Editing a minibinder against acetoacetate decarboxylase

The target is acetoacetate decarboxylase from a Gemmatimonadota bacterium. Its binding site combines several strands with the loops beside them, and the binder is an 84-residue helical miniprotein.

Target sequence: MPGDRGHYYFNHGLSCLFEMPTSVARRLVPSHLQPLEVQHERSVLSVTAFDFFGGDGGVFQELVLSVLVPPLVKPGDPLPKAGLYPFVVATSTEVGRREGVDRWKLPHLMQDVEVVFTEGDSQISAAASADGEPILELIATSHRFEPTELLFHAFMCDAGGSYKADLTMRGASYSEHEFERGSLVIHPHEMTDGLTRDEIADTPFREQWMKKGVEVFAPLEAI

Starting binder: MRRFRYLLYQLAILIHSLLVSDDFEELKNDPAFRKAFKEYLEDDFELFQYLRALKFDGKSLDDAVEFIIELAEQRQKEREKEKR

Co-folded model of the target and the binder:
């Protein structure tokens, strides 16, 4: 595997967190990982979208659905904000797909998703579709933006094993949770298979809208 | 209510991180880990203020770290009972 970090530059990185039943999360996560439970039988779905304008995958859009899992904590290491298991990924280009699959072992479903970001006065929306069929719409609230750096652990697996990457996101972001009014609309689609509208909260409990940022993947570590 | 859910989520991450560690006793007492824990709480002002309002009027970040570690210990004992 490459020994270098991966850098993916975006104009918009939108990521929102939604409560989901742990039983639903369990079906989406491999057996060696446990879904994070914020309360009894309540786990977390992450819906994330990017419009990359440069970096190691070039110019492309990406939609990622993840279940939150506990991160791996070691003495002396910074504490991440979360662990993420991406259970399905879609990109707008084959180059973007191959970058994720070959380098990071991401579970890519398709290479023809389109994500349209629309910035309004008080909100931003991301509408994802493939071949004219809607997949989902994500809305987040406009906030004040300040330089921010967030650390996550991303977990991936393939037939050969299980892996973790340190995932750092840097960009302009600031969330004020008391005023967040975001939403999620899920449409029937192959990418949303296993998610049902009546089981997933349609109002996020956390919104993250990062502007002019970079996503940095550290090399995969076998676990 | 969103603030409460968000803080509950952050606490769950910290507690679960300790519970999945094979070296829980060593990790909880490690000065480097406790330093990183304090930095995490400093960076999340809302979580720290919430913890102070609950239990720690006039208390330090060190007290908040200790409280969360105690919660993780209680949860670990409960998990060990469930495995029996």
């Amino acid at each position: 595997m490459p020994g270098d970090r991966g850098h993916y530059y975006f104009n918009h990185g939108l990521s929102c967190l939604f409560e989901m039943p742990t039983s639903v999360a369990r079906r989406l996560v491999p057996s060696h990982l446990q879904p994070l439970e914020v309360q009894h039988e309540r786990s977390v779905l992450s819906v994330t979208a990017f419009d990359f304008f440069g970096g190691d995958g070039g110019v492309f859009q990406e939609l990622v659905l993840s279940v939150l899992v506990p991160p791996l904590v070691k003495p002396g290491d910074p504490l991440p904000k979360a662990g993420l298991y991406p259970f399905v990924v879609a990109t707008s280009t084959e180059v973007g797909r191959r970058e994720g699959v070959d380098r990071w072992k991401l579970p890519h479903l398709m290479q023809d998703v389109e994500v349209v970001f629309t910035e309004g006065d008080s909100q931003i929306s991301a509408a994802a579709s493939a071949d004219g069929e809607p997949i989902l719409e994500l809305i987040a609230t406009s906030h004040r933006f300040e330089p921010t750096e967030l650390l996550f652990h991303a977990f991936m697996c393939d037939a050969g094993g299980s892996y973790k990457a340190d995932l750092t996101m840097r960009g302009a972001s600031y969330s004020e949770h008391e005023f967040e009014r975001g939403s999620l609309v899920i449409h029937p689609h192959e990418m949303t298979d296993g998610l049902t509208r009546d089981e997933i909260a349609d109002t996020p409990f956390r919104e993250q809208w990062m502007k002019k940022g970079v996503e940095v993947f550290a090399p995969l570590e076998a676990i | 209510m969103r603030r409460f859910r968000y803080l509950l989520y952050q606490l769950a991450i910290l507690i679960h991180s300790l519970l999945v560690s094979d070296d829980f006793e060593e990790l909880k007492n490690d000065p480097a880990f406790r330093k990183a824990f304090k930095e995490y709480l400093e960076d999340d002002f809302e979580l720290f203020q919430y913890l102070r309002a609950l239990k720690f009027d006039g208390k330090s970040l060190d007290d908040a770290v200790e409280f969360i570690i105690e919660l993780a210990e209680q949860r670990q004992k409960e998990r060990e009972k469930e495995k029996r």

All structures and binding outcomes here are predictions from modelled interfaces, with nothing measured.

In the starting model, the binder's first helix lies across target Leu36, Val38, Pro70 and Phe205. Its second and third helices meet the proline-rich target loop running from Pro70 to Lys81, while arginines near its N-terminus pair with target Glu19, Glu178 and Glu207. Each mutant is built on and compared with the working design, meaning the best so far.

The first mutant is A12V+L27I+A32D. Binder Ala12 rests on target Val38, Leu27 lies against target Val73, Lys74 and Pro75, and Ala32 grazes target Gly76. The mutant is predicted to lose a great deal of affinity and is dropped. It has no reliable pose, so contacts cannot show which edit is responsible.

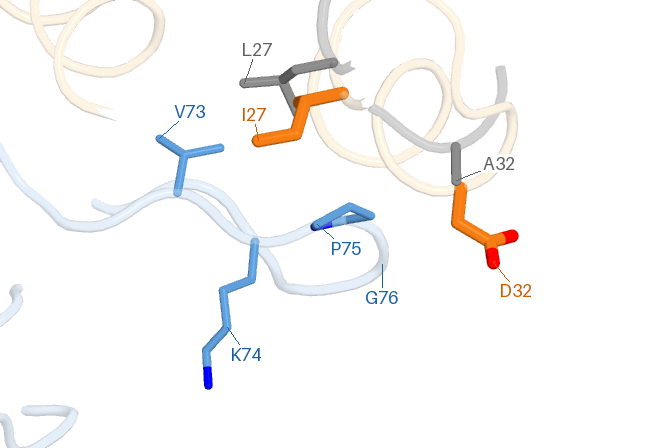
L27I and A32D are shown beside target Val73, Lys74, Pro75 and Gly76, with old side chains gray, new ones orange and target residues blue. Dashes in these pictures mark polar contacts in a single prediction; only those that persist from model to model count as bonds in the text.

Y6W enlarges a first-helix ring that touches target His177 and Arg206. In the model, this mutant engages the target less strongly than the working design, so the tyrosine stays. Its placement is uncertain, and a poor fit of the larger ring among its present neighbours is only a guess.

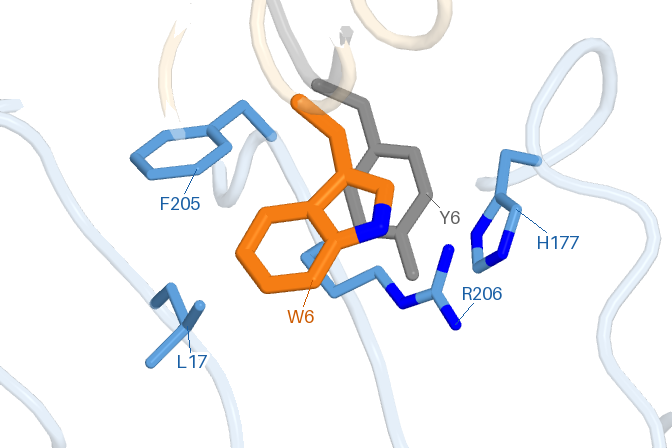
Y6W is shown with target Leu17, His177, Phe205 and Arg206.

S17A removes the hydroxyl from a first-helix serine at the fringe of target Pro71 and Val73. The change is computed to be affinity-neutral and is not kept. Alanine settles against both residues, which suggests that the hydroxyl is dispensable on this nonpolar patch.

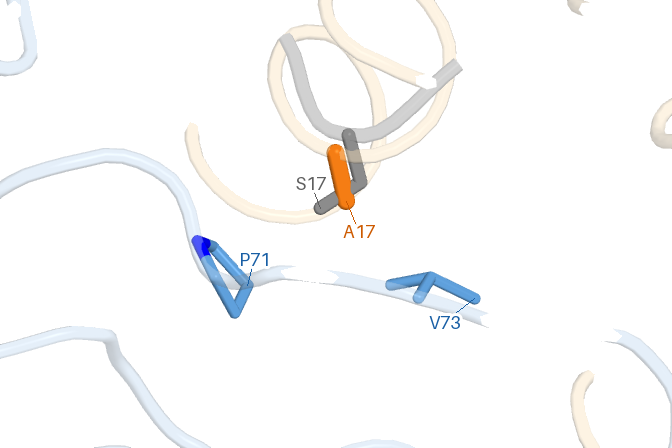
S17A is shown with target Pro71 and Val73.

Y6M+A12Q+V20I+Y40F alters the first and third helices. Binder Tyr6 meets target His177 and Arg206, Ala12 meets target Val38, Val20 meets target Pro70, and Tyr40 meets target Leu79 and Lys81. The mutant is expected to lose affinity and is set aside. No dependable pose emerges to explain the loss.

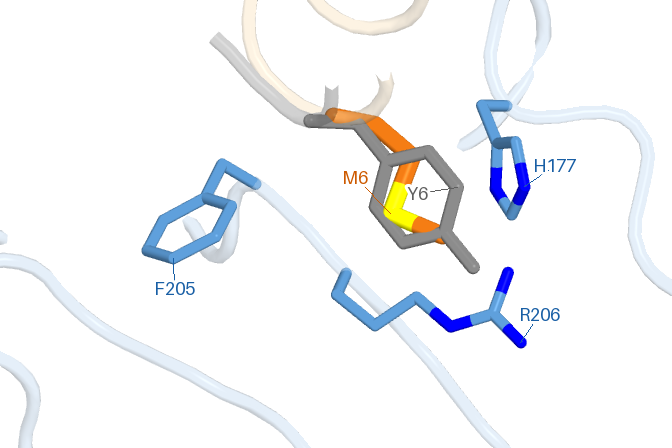
Y6M is shown with target His177, Phe205 and Arg206.

A32L lengthens the third-helix alanine that just reaches target Gly76. The modelled mutant binds about as strongly as the working design, which stays unchanged. Leucine makes fuller contact with the glycine, and binder Arg2 and Tyr9 pick up target Thr203 and Val44, respectively. However, binder Tyr6 leaves target His177 and binder Phe33 leaves target Leu79, so gains and losses may cancel.

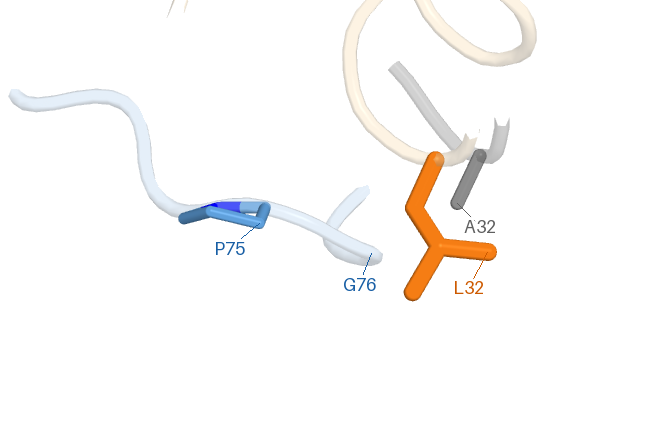
A32L is shown with target Pro75 and Gly76.

Next is L8F+F33E+D44L. Binder Leu8, in the first helix, has no lasting target contact. Phe33, in the third, leans on target Val73 and Leu79, and Asp44, in a binder loop, forms a salt bridge with target Lys81. The combination is predicted to be strongly affinity-reducing and is dropped. The pose is unreliable, but putting a carboxylate against hydrophobic side chains and removing a salt bridge are both plausible costs.

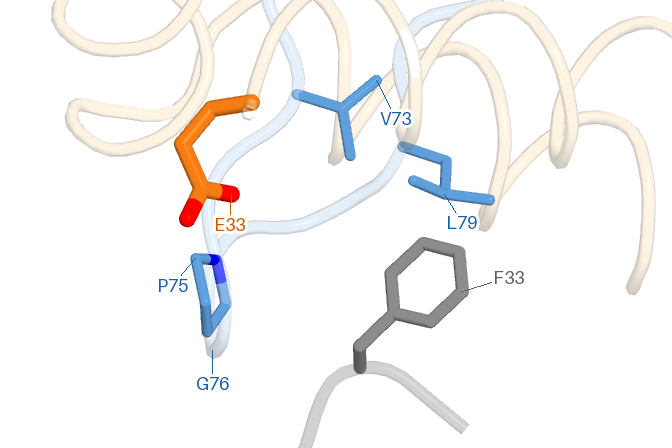
F33E is shown with target Val73, Pro75, Gly76 and Leu79, with the mutant laid onto the earlier design's pose.

L8D puts an acid in place of that same leucine, which has no regular partner on the target. The mutant is predicted to gain affinity and becomes the working design. Asp8 only brushes target Val38 and Gln39, but the pose shifts. Binder Phe4 now lies against target Glu19 and Val38, with a backbone hydrogen bond to that glutamate. Binder Arg5 gives up target Glu19 and Phe205, and binder Asp44 loses its salt bridge. The benefit probably comes from this reseating more than from the aspartate's own contacts.

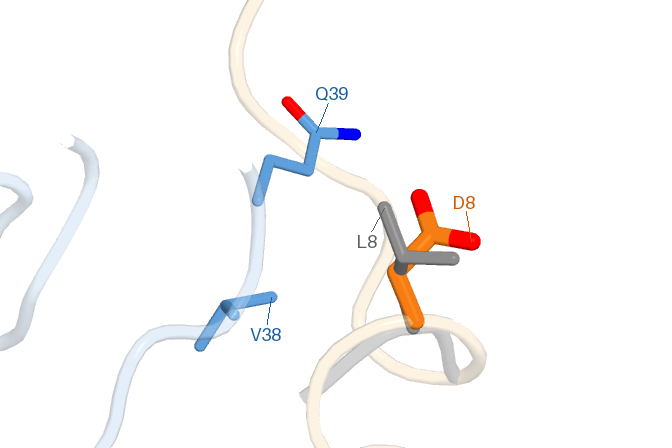
L8D is shown with target Val38 and Gln39.

F4M+I13T+D30S follows. Phe4, in the binder's N-terminal loop, sits among target Glu19, Val38, Gln39, Arg42 and Phe205. Ile13, in the first helix, touches target Leu36, Pro71 and Ala82, while the loop residue Asp30 meets target Pro75 and hydrogen-bonds to the backbone of target Gly76. The modelled mutant engages the target more strongly, and all three edits carry forward.

Met4 keeps most of the ring's partners, trading target Gln39 for Val44. Thr13 retains only target Pro71, and Ser30 skims target Pro75. Elsewhere, binder Leu27 gains target Lys74, and binder Tyr9 loses target Leu17. Flexible methionine may follow the strand surface better, though no edit is tested alone.

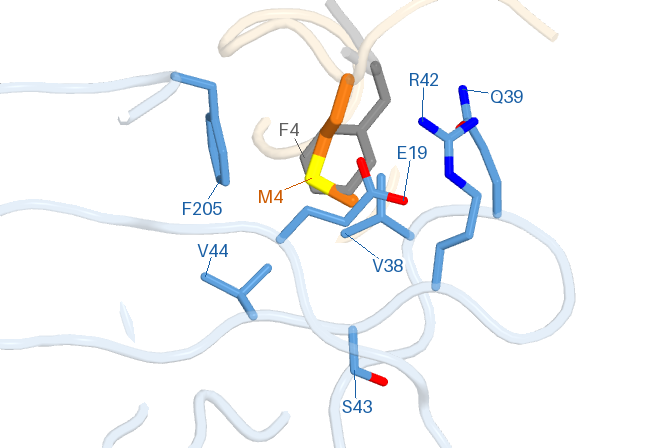
F4M is shown with target Glu19, Val38, Gln39, Arg42, Ser43, Val44 and Phe205.

K28A trims a second-helix lysine with no persistent target contact. It is an affinity-neutral change by prediction and is not kept. Alanine also stays clear of the target, which probably explains the indifference, although some contacts shift elsewhere.

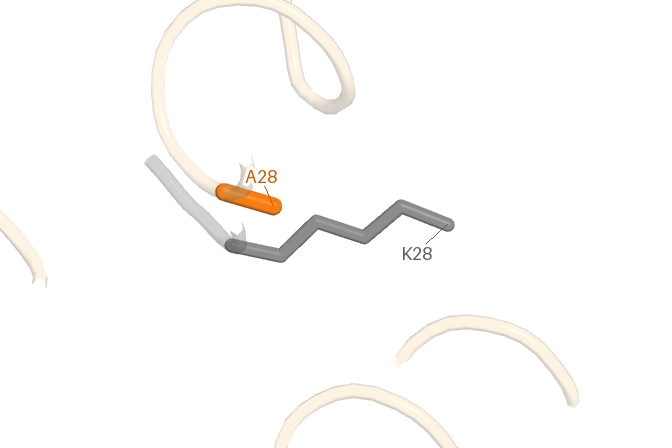
K28A is shown with no target residue close enough to draw.

Y6W+Y9V+H16Q+A36S mostly concerns the first helix. Binder Tyr6 now touches target Phe205 and Arg206. Tyr9 spans target Leu36, Val38, Leu68 and Phe205 and hydrogen-bonds to the backbone of target Lys81. His16 lies on target Leu36 and Pro70 and bonds to the backbone of target Glu37. Ala36, in the third helix, grazes target Asp77 and Leu79. The mutant is expected to gain affinity and becomes the working design.

Trp6 reaches target Leu17, Lys81, His177 and Arg206, while Val9 keeps only target Phe205. Gln16 preserves the histidine's contacts, and Ser36 adds a hydrogen bond to the backbone of target Asp77. Since Y6W alone is unfavorable in the starting design, its effect may depend on context. The smaller residue at binder position 9 or the shifted pose could make room for it, or the other edits could outweigh its cost.

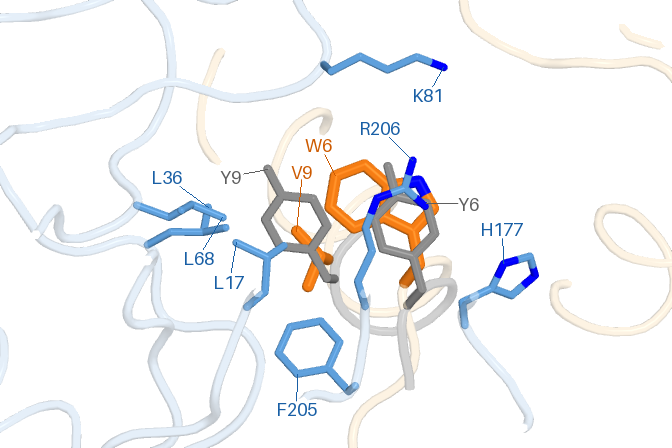
Y9V and Y6W are shown with target Leu17, Leu36, Leu68, Lys81, His177, Phe205 and Arg206.

D44N neutralizes the loop aspartate, which by now has no stable target partner. The mutant is computed to bind about as strongly as the working design and is not adopted. Asn44 hydrogen-bonds to target Lys81, but binder Glu46 comes near target Glu178, and repulsion between the acids may offset the bond.

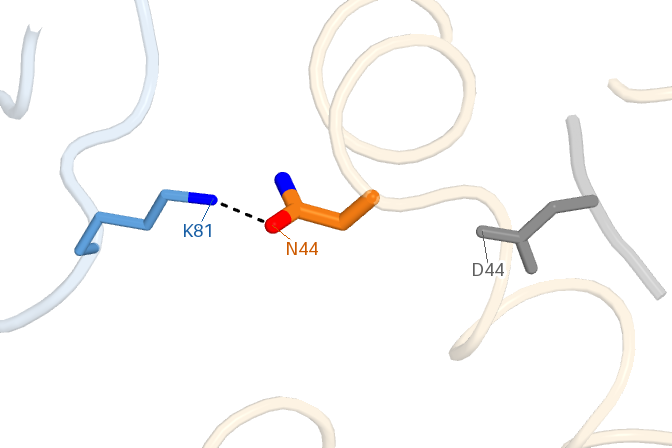
D44N is shown with target Lys81, with the old binder laid onto the new pose.

F37W enlarges a third-helix ring resting on target Leu79. The edit is predicted to be affinity-neutral, so phenylalanine stays. Tryptophan meets the same leucine, and binder Leu27 picks up target Val73. The extra ring surface finds no new partner and apparently adds little.

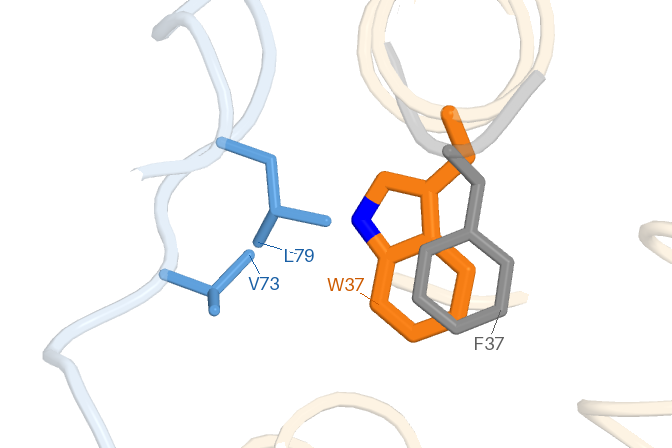
F37W is shown with target Val73 and Leu79.

In M1S+S17A+D57K, the old Met1 touches target Arg42, Ser17 sits against target Pro71 and Val73, and the loop residue Asp57 has no sustained target contact. The mutant is expected to keep about the same affinity and is not retained. Ser1 only grazes the arginine, Ala17 holds the serine's partners, and Lys57 remains unengaged, consistent with a largely unchanged interface.

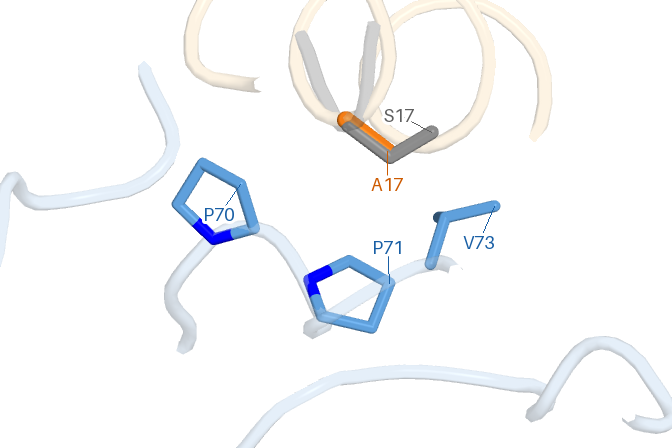
S17A is shown with target Pro70, Pro71 and Val73.

R2K+R3Y+S17D edits the N-terminal loop and the same serine. Binder Arg2 makes a backbone hydrogen bond to target Arg42, while Arg3 pairs with target Glu180 and bonds to the backbone of target Pro204. In the model, the mutant engages the target far less strongly and is dropped. Lys2 keeps the backbone bond, but Tyr3 loses the arginine's interactions and scarcely reaches target Arg42. Asp17 presses a charge against target Pro71 and Val73, whose side chains cannot replace the water it would shed. Either of the latter two edits could account for the loss.

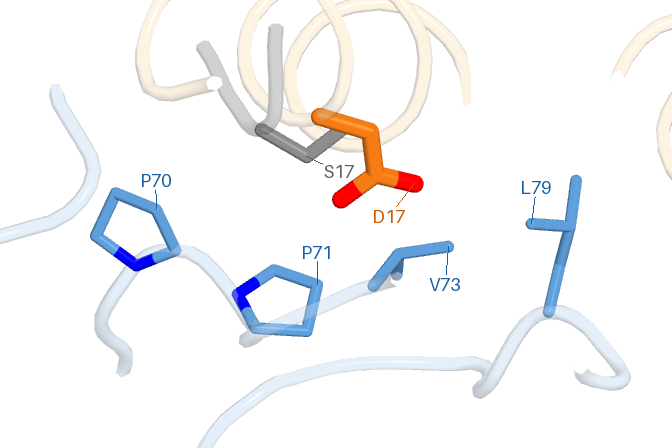
S17D is shown with target Pro70, Pro71, Val73 and Leu79.

Next is M4W+Q16N+E26I+L27M. Binder Met4 nestles among target Glu19, Val38, Arg42, Val44 and Phe205, and Gln16 touches target Leu36 and Pro70 while bonding to the backbone of target Glu37. In the second helix, Glu26 has no regular partner and Leu27 meets target Pro75. The combination is computed to be affinity-reducing and is set aside.

Trp4 adds target Gln39 and Ser43, hydrogen-bonding to the former, but binder Arg2 loses its backbone bond to target Arg42. Asn16 keeps its nonpolar partners without the hydrogen bond, and the second-helix edits leave their contacts unchanged. Tryptophan may displace the N-terminal loop, and asparagine may be too short to reach the target backbone.

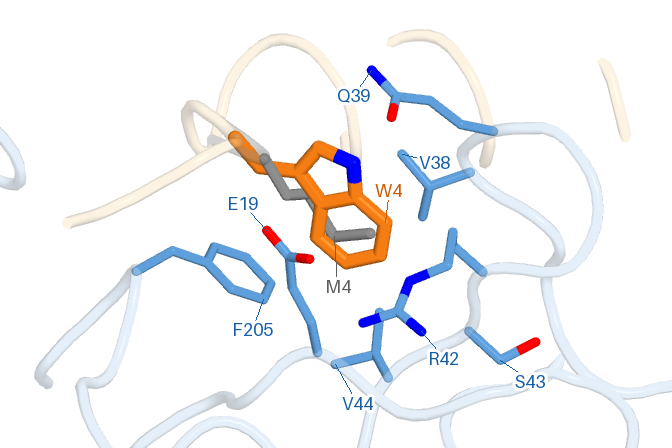
M4W is shown with target Glu19, Val38, Gln39, Arg42, Ser43, Val44 and Phe205.

In A12M+S17A+F37L+D44N, the old Ala12 touches target Leu36 and Val38, Ser17 touches target Pro71 and Val73, Phe37 touches target Leu79, and Asp44 is unengaged. The mutant is predicted to gain affinity and becomes the working design. Met12 rests on target Val38, Ala17 and Leu37 keep their predecessors' partners, and Asn44 bonds to target Lys81. Binder Trp6 gains target Phe205, binder Phe33 loses target Val73, and binder Glu46 again approaches target Glu178. Because S17A and D44N are each neutral alone in earlier designs, A12M, F37L or the combination is the likelier source of the gain.

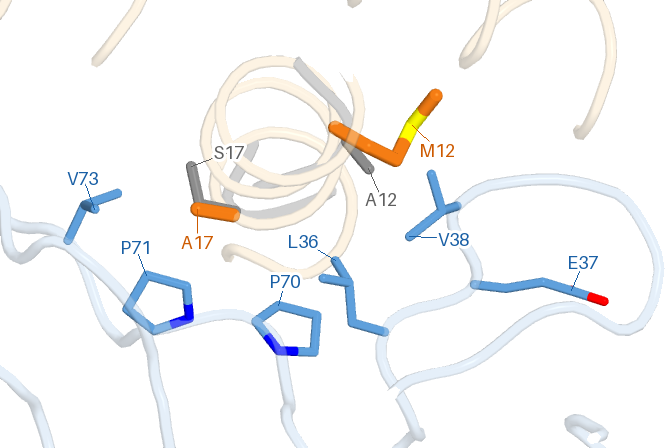
S17A and A12M are shown with target Leu36, Glu37, Val38, Pro70, Pro71 and Val73.

This mutant is the best design overall, with a confidently modelled interface and predicted binding far better than the start. It carries F4M+Y6W+L8D+Y9V+A12M+I13T+H16Q+S17A+D30S+A36S+F37L+D44N.

Final binder: MRRMRWLDVQLMTLIQALLVSDDFEELKNSPAFRKSLKEYLEDNFELFQYLRALKFDGKSLDDAVEFIIELAEQRQKEREKEKR

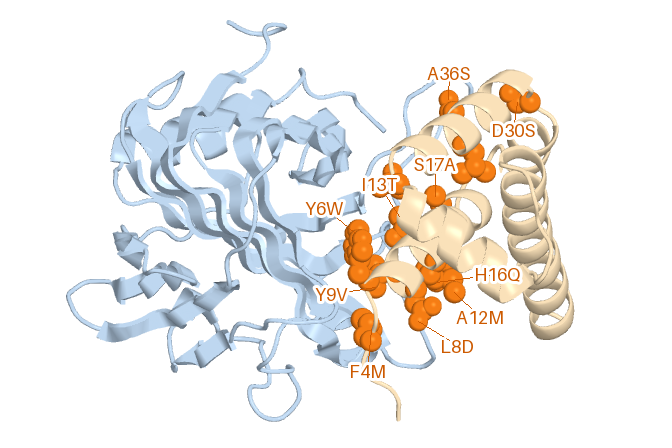
The final complex is shown with the target pale blue, the binder pale orange and side chains that differ from the start as orange spheres.

The predictions favor a mostly nonpolar binding face. Binder Met4, Val9 and Met12 together cover the area around target Val38 and Phe205, and binder Trp6 reaches toward target Leu17, His177 and Arg206, though tryptophan is favored only alongside other edits. At binder position 8, aspartate is preferred to leucine, apparently through its effect on the pose. Along the target's proline-rich loop, the models favor alanine or serine at binder position 17 and hydrophobic side chains at 20, 27, 33 and 37, with no benefit from extra bulk at 37. Hydrogen bonds supplement this face, notably from binder Arg3, Gln16 and Ser36 to the backbones of target Pro204, Glu37 and Asp77, respectively.

The predictions argue against acids at binder positions 17 and 33, tyrosine in place of Arg3, tryptophan at 4, asparagine at 16, and the set A12V+L27I+A32D. Each of these cautions comes from a mutant with several edits, so the blame on any single edit remains an inference.